The target was a CpsD/CapB family tyrosine-protein kinase from a Chloroflexota bacterium. The site combined helical surface with an adjoining loop of small residues and a partly hydrophobic patch on nearby strands.

Target sequence: MHQVQSVPWHEVIGINGQFGLPTQVLDACRSTSLRIGGPRLTTVGVTSAIRGEGRSMVAQALALIQANDYRRRVVLLELDLENPALAEQLRLAARPGLAELAQGSSAMSEVLQPFGPRLAAITAGASLPAAGAGILEQLRGGVLRAVQQEADVVVMDLPPLITSPYGRQAAQMAEQLVMVIRAGITPLPRVKEAIDSVSPAPAILLNGVHSSLPRWMQTLLSV

Starting nanobody (VHH): DVQLQESGGGSVQAGGSLTLSCTASGLNLIYNLLGWYRQAPGKERELIATINYDGRTNYKDSVQGRFIITRDNTGDNTKSTVTLQMNRLKPEDTAVYYCNTKPGLWSGDTWGQGTRVTVSS

Modelled complex:
Amino acid sequence: MHQVQSVPWHEVIGINGQFGLPTQVLDACRSTSLRIGGPRLTTVGVTSAIRGEGRSMVAQALALIQANDYRRRVVLLELDLENPALAEQLRLAARPGLAELAQGSSAMSEVLQPFGPRLAAITAGASLPAAGAGILEQLRGGVLRAVQQEADVVVMDLPPLITSPYGRQAAQMAEQLVMVIRAGITPLPRVKEAIDSVSPAPAILLNGVHSSLPRWMQTLLSV
Amino acid sequence: DVQLQESGGGSVQAGGSLTLSCTASGLNLIYNLLGWYRQAPGKERELIATINYDGRTNYKDSVQGRFIITRDNTGDNTKSTVTLQMNRLKPEDTAVYYCNTKPGLWSGDTWGQGTRVTVSS
Repeated sequence: MHQVQSVPWHEVIGINGQFGLPTQVLDACRSTSLRIGGPRLTTVGVTSAIRGEGRSMVAQALALIQANDYRRRVVLLELDLENPALAEQLRLAARPGLAELAQGSSAMSEVLQPFGPRLAAITAGASLPAAGAGILEQLRGGVLRAVQQEADVVVMDLPPLITSPYGRQAAQMAEQLVMVIRAGITPLPRVKEAIDSVSPAPAILLNGVHSSLPRWMQTLLSV
Repeated sequence: DVQLQESGGGSVQAGGSLTLSCTASGLNLIYNLLGWYRQAPGKERELIATINYDGRTNYKDSVQGRFIITRDNTGDNTKSTVTLQMNRLKPEDTAVYYCNTKPGLWSGDTWGQGTRVTVSS
């Protein structure tokens, strides 16, 4: 049986180095980063089939790898407008963010929040469910391009593909997709539905939930 | 990217008024915070007022109530005119005034060439 490396998604790297992502998370995401373009990556979306899979932790880890290992300027963009979490996780202001940028009520310099060397985030901002379609239209119509001009790479923390009305539309904006799956937890029909809903197929990152896998198993499965 | 050109500086007696103007042009200015800085002789440049695309303003305390920043944008978002109305001028307002935008975090600020304001007692 081929088991998947567990990533302890509960740990979060903080600003100024007071908190950190586990080494195992970073190592798995280094392998994934190489597979999806490495230093040539310009936009990557991190998604899942359903909620609770570890998307935000993986998005943060990929951002850190691009900034630290490839020394690139990274913007981490929160697109989970229904359940935003990055402000709390990174100890940033929740507003202004993407919603305010899209409306013209805040400028780019006001929404970009540094959280580490070569690392900045744009939070979701005021997350109203009815505003999501309009924000996606503005992102497609020019906001994403403006964000891309600020950084070498944009990492998008996307909503889930199946359980969010915005998931598939948001995923279309990314050059590359990473899909996070909780190994042994996420129902396989939901995984298949999510993979089938996007083209080309996403890079898969399997997330274990209850214990560290042995190192030999983590190495075998992380690619 | 963004180009800035100031005008309107000059000399005025204390208590007088002047209006500075800055023309900004770019691909899409909706994302740009525009503002005015000033630099008095022997001092560092200081921010005095900002205005975003939808008209929201911020002022340094020393100019609040005397200076009014406004912004007029074209419908295609490629040009803005930013105006600084300076009233009840004091000799301490003597400086070179600069129009500014900060495009983001890691790009350097864009500055106009500056326009001199002299307020005589």

All structures and binding outcomes here were predicted in silico, and none was measured. Numbering runs sequentially along each chain, without an antibody scheme.

In the starting model, the binder's CDR1 laid Tyr31 against target Leu101, Val143 and Ala146. CDR2 met the target's Gly104–Ser106 loop through Asn52, Asp54 and Arg56, with the arginine also forming a salt bridge to target Glu110. From CDR3, Leu105 rested on target Leu112 and Pro114, while Trp106 covered a patch including target Arg73, Val75, Arg118, Leu119 and Ala120.

In our computational screen, the first candidate, D54Y in CDR2, was predicted to weaken binding greatly. Asp54 had sat against target Gly104 and Ser105, whereas the tyrosine variant could not be placed with confidence. An aromatic ring may have been too bulky so close to that loop. The starting design remained the parent sequence.

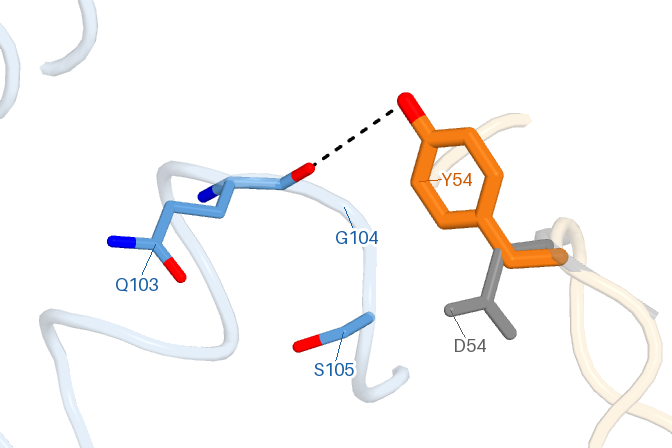
D54Y, with the old side chain in gray, the new one in orange, and target Gln103, Gly104 and Ser105 in blue. These views use one predicted model apiece and draw its polar contacts as dashes; the discussion ignores those that don't recur across predictions.

Carrying N52S in CDR2, the binder was expected to attach with about equal firmness. Asn52 had hydrogen-bonded to the backbone of target Ser105. Serine only grazed that residue and target Gly104, on which binder Tyr53 now settled. The hydrogen bond therefore seemed dispensable, or at least replaceable, and the substitution was not kept.

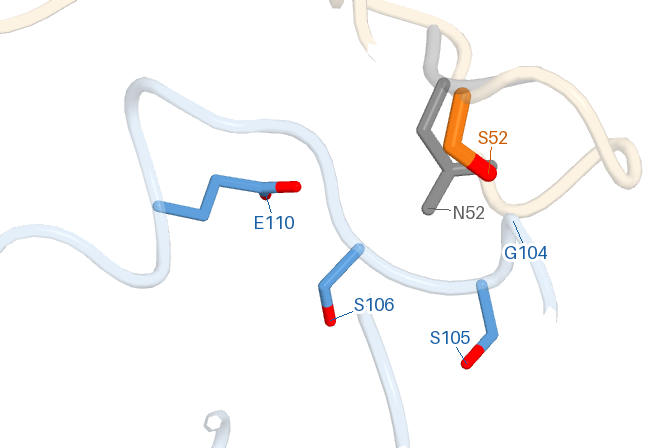
N52S beside target Gly104, Ser105, Ser106 and Glu110.

Relative to the parent sequence, N28M in CDR1 made the predicted interaction stronger. Asn28 had no lasting contact, while methionine brushed target Gly142, and binder Leu105 gained a backbone hydrogen bond to target Glu150. The longer, nonpolar side chain may have extended the edge of the interface, though so light a touch explained little. Met28 was carried forward.

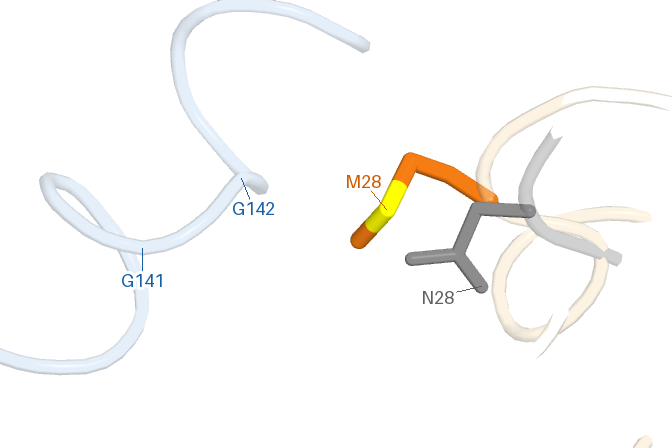
N28M with target Gly141 and Gly142.

Our screen predicted that M28D would leave binding essentially unchanged. Aspartate exchanged the glancing contact with target Gly142 for a salt bridge to target Arg145. A charge pair must repay the cost of shedding water, which may be why it offered no advantage here. Methionine stayed.

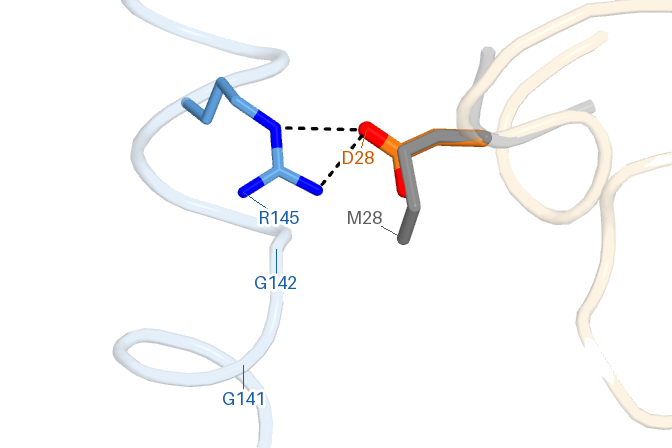
M28D near target Gly141, Gly142 and Arg145.

With Y31I in CDR1, the binder was expected to hold on about as firmly as before. Isoleucine preserved the main-chain hydrogen bond with target Met108 and the packing against Leu101 and Ala146. It gave up tyrosine's contacts with target Gly142 and Val143, including the hydrogen bond to the Val143 backbone, but leaned on Met108, while binder Met28 closed onto target Gly142. Another hydrophobic side chain could apparently serve here, although Tyr31 was retained.

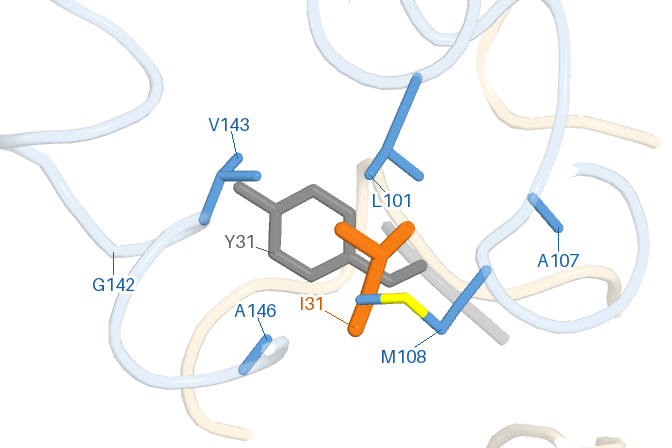
Y31I among target Leu101, Met108, Gly142, Val143 and Ala146.

Compared with the parent sequence, N32S and L33I in CDR1, together with Y53I in CDR2, made the modelled interaction weaker. Ser32 skimmed target Ala107 as asparagine had. The isoleucines replaced faint contacts with closer ones, Ile33 against target Ala107 and Glu110, and Ile53 against target Gly104, Ser106 and Ala107. Binder Leu27 also reached target Arg145. However, binder Ile30 and Asp54 lost their packing on target Gly104, and Asn52 its bond to the target Ser105 backbone. Those losses may have outweighed the gains, but no single substitution could be blamed, and none was kept.

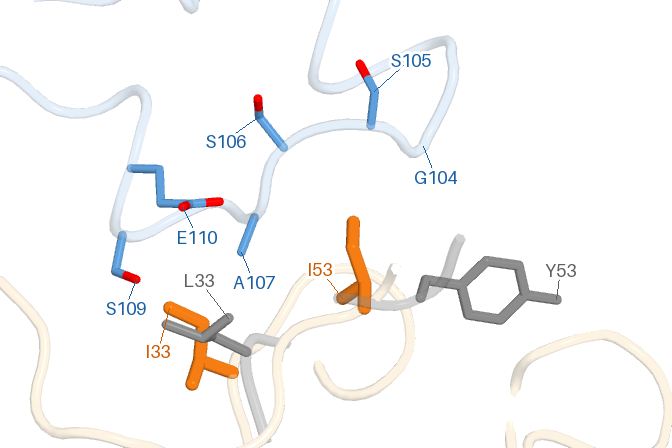
L33I and Y53I with target Gly104 through Ala107, Ser109 and Glu110.

In the screen, N52P was predicted to strengthen binding. In the parent sequence, Asn52 had hydrogen-bonded to target Glu110 and the Ser105 backbone; proline instead lay against target Ser105 and Ser106. Binder Leu33 gained packing on target Ala107, while Ile30 and Asp54 lost theirs on target Gly104 and Arg56 lost its bond to the target Ser105 backbone. Since serine had brought no gain, the ring's shape or rigidity probably mattered. Pro52 joined Met28 in the parent sequence.

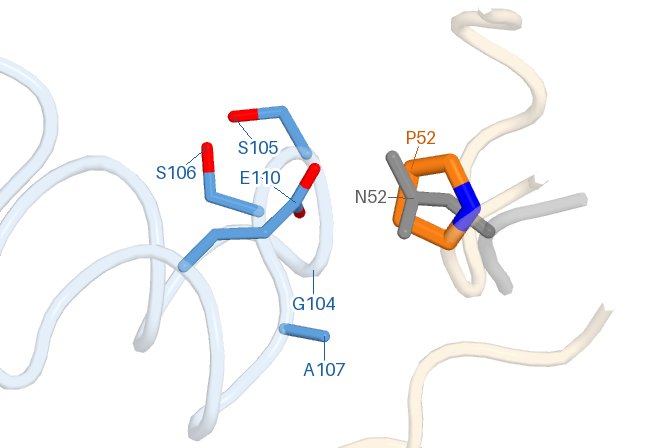
N52P alongside target Gly104 through Ala107 and Glu110.

Carrying T57A in CDR2, the binder was predicted to attach with much the same firmness. Neither threonine nor alanine made a persistent contact with the target, so trimming the side chain presumably changed little at the interface. Thr57 remained.

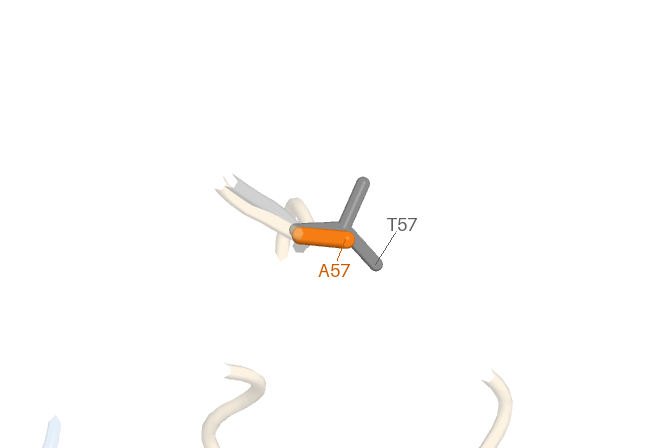
T57A, with no target residue close enough to be drawn.

Relative to the parent sequence, Y31N and L33K in CDR1, with L105I in CDR3, made the predicted interaction far weaker. No reliable complex emerged. Previously, Tyr31 had covered target Leu101, Val143 and Ala146, Leu33 had met target Ala107 and Glu110, and Leu105 had rested on target Leu112 and Pro114. Putting polar groups against largely nonpolar surface was a plausible cause, but the altered branching at binder position 105 could also have contributed. All three were dropped.

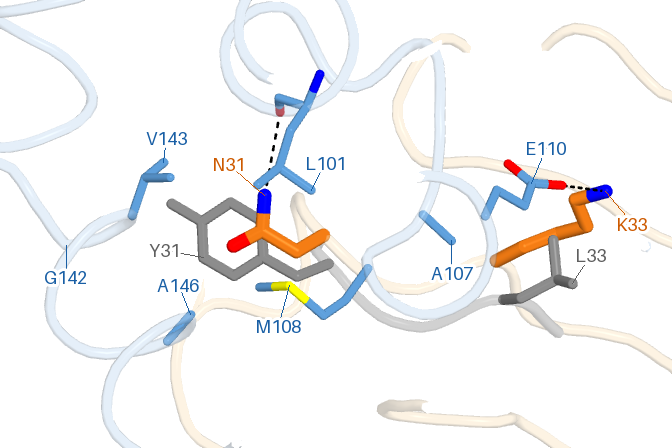
Y31N and L33K with target Leu101, Ala107, Met108, Glu110, Val143 and Ala146.

Our screen predicted that G104M in CDR3 would weaken binding severely. The binder's Gly104 had lain just within reach of target Met108, Ser109, Leu112 and Glu150. Methionine pressed against Met108 and Glu150, while over in CDR2, Pro52 lost its packing on target Ser106. The added bulk may have acted as a wedge that shifted the binder, and glycine was retained.

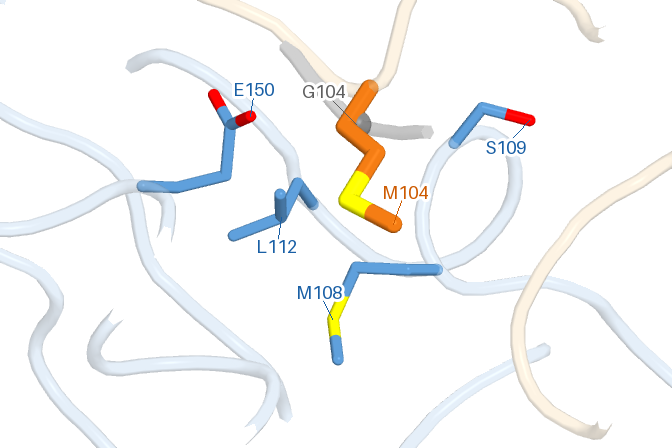
G104M among target Met108, Ser109, Leu112 and Glu150.

Bearing L33H, D54H and G104Y, spread across the three CDRs, the binder was expected to attach much less firmly. This candidate had no dependable binding geometry and was set aside. In the parent sequence, Leu33 had contacted target Ala107 and Glu110, and Asp54 had shared a main-chain hydrogen bond with target Gly104. Tyrosine in place of the binder's own Gly104 may have caused crowding, though its effect could not be separated from that of the histidines.

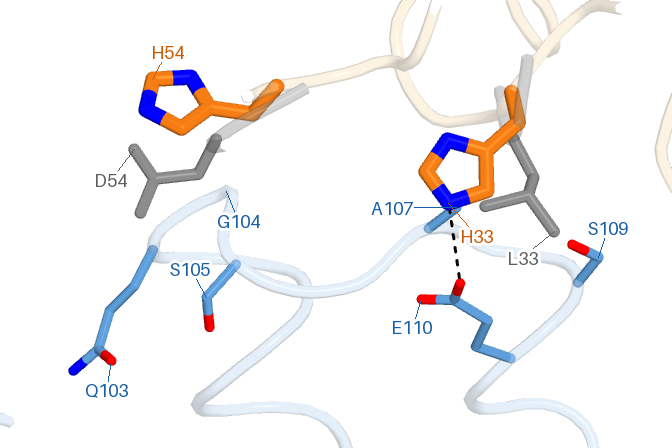
L33H and D54H beside target Gln103 through Ser105, Ala107, Ser109 and Glu110.

Against the parent sequence, L33Y, G104K and L105Y made the computed interaction far weaker. Again the binder could not be positioned confidently. Both leucines had supplied compact packing, at target Ala107 and Glu110 and at Leu112 and Pro114, and the glycine had lain beside target Glu150. Every replacement was larger, which suggested a steric problem without locating it. None was kept.

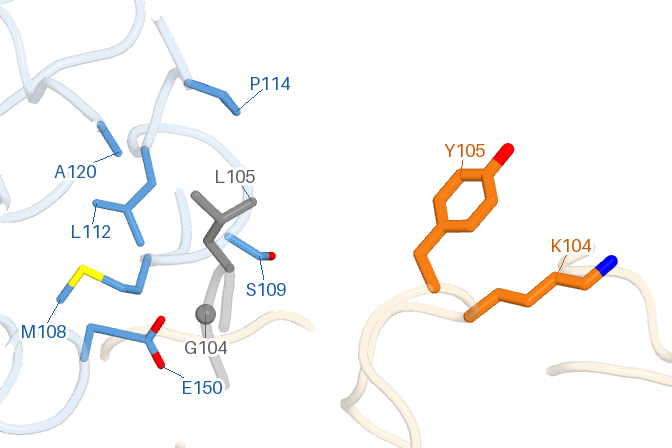
L105Y and G104K, laid onto the parent sequence's pose, with target Met108, Leu112, Pro114, Ala120 and Glu150.

In our computational screen, G104A was predicted to weaken binding. Alanine turned glycine's light touch on target Glu150 into direct packing, but the backbones of binder Leu105 and Trp106 lost their hydrogen bonds to that glutamate. Even a methyl group seemed enough to disturb this part of CDR3, through either crowding or reduced backbone freedom. That fitted the larger penalty for methionine, and glycine stayed.

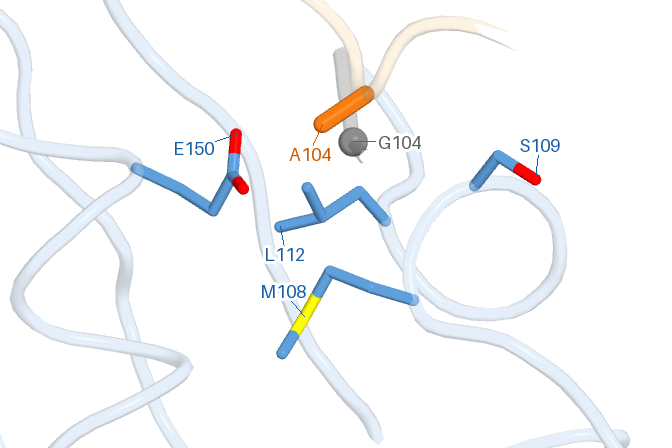
G104A with target Met108, Ser109, Leu112 and Glu150.

With L105R, the binder was predicted to attach far less firmly. Arginine kept leucine's contact with target Pro114 and its backbone bond to Glu150, but traded target Leu112 for Ala120. Binder Trp106 and Ser107 both lost hydrogen bonds to target Glu150. A long, charged side chain probably suited this nonpolar patch poorly and unsettled its neighbours, so Leu105 remained.

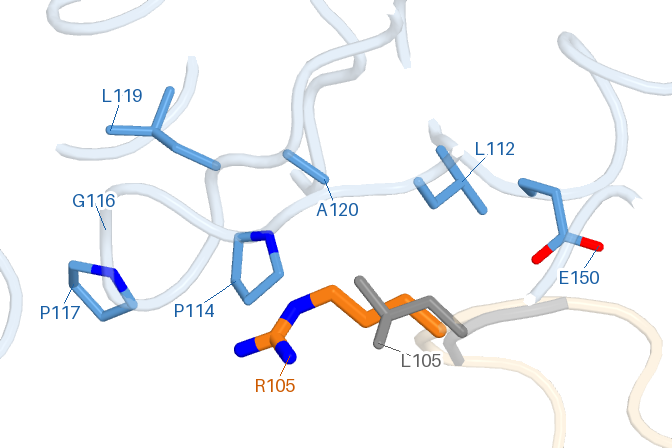
L105R near target Leu112, Pro114, Leu119, Ala120 and Glu150.

Relative to the parent sequence, L29I and L34M in CDR1, with D54N in CDR2, made the predicted interaction stronger. Binder positions 29 and 34 had no sustained target contact before or after. Asn54 kept aspartate's main-chain hydrogen bond with target Gly104, and binder Trp106 lost its packing against target Glu150. The contacts did not explain the gain. Removing a charge or adjusting the nanobody's internal packing might have helped, but no substitution was tested alone. All three were carried forward.

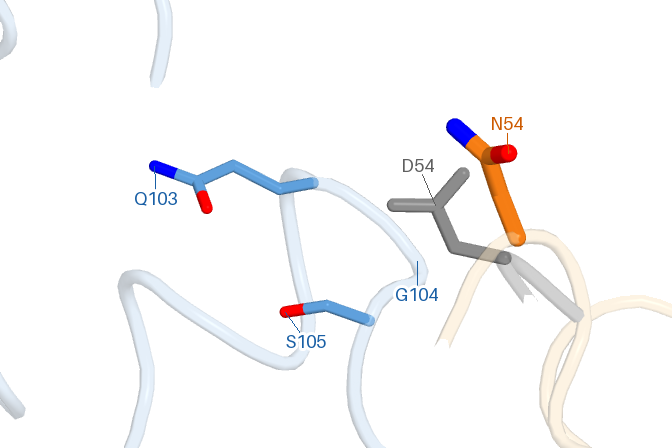
D54N beside target Gln103, Gly104 and Ser105.

This candidate was the best overall. It combined N28M, L29I, L34M, N52P and D54N, and was predicted to bind far better than the starting design, with a confidently modelled interface.

Final sequence: DVQLQESGGGSVQAGGSLTLSCTASGLMIIYNLMGWYRQAPGKERELIATIPYNGRTNYKDSVQGRFIITRDNTGDNTKSTVTLQMNRLKPEDTAVYYCNTKPGLWSGDTWGQGTRVTVSS

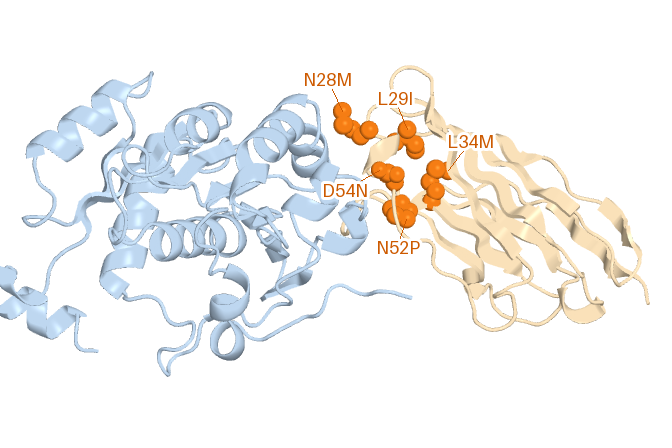
The final complex, with the target in pale blue, the binder in pale orange, and the side chains that differ from the start as orange spheres.

The predictions favored a binder anchored through CDR3, with glycine at position 104, leucine at 105 against target Leu112 and Pro114, and hydrogen bonds from binder residues 105–107 to target Glu150. Binder Trp106 covered the target's strand patch, though it was never varied.

In CDR1, they favored a hydrophobic residue at position 31, either tyrosine or isoleucine, with its main chain bonded to target Met108. At binder position 28, methionine outdid asparagine and ended up against target Arg145, Ala146 and Gln149, while aspartate served about as well. Binder Leu33 lay on target Ala107 and Glu110, but was never changed alone. In CDR2, proline at 52 and a modest polar side chain at 54 suited the target's Gly104–Ser106 loop.

The predictions argued against adding a side chain at binder position 104, placing arginine at 105 or an aromatic ring at 54, and disturbing the CDR3 hydrogen bonds to target Glu150.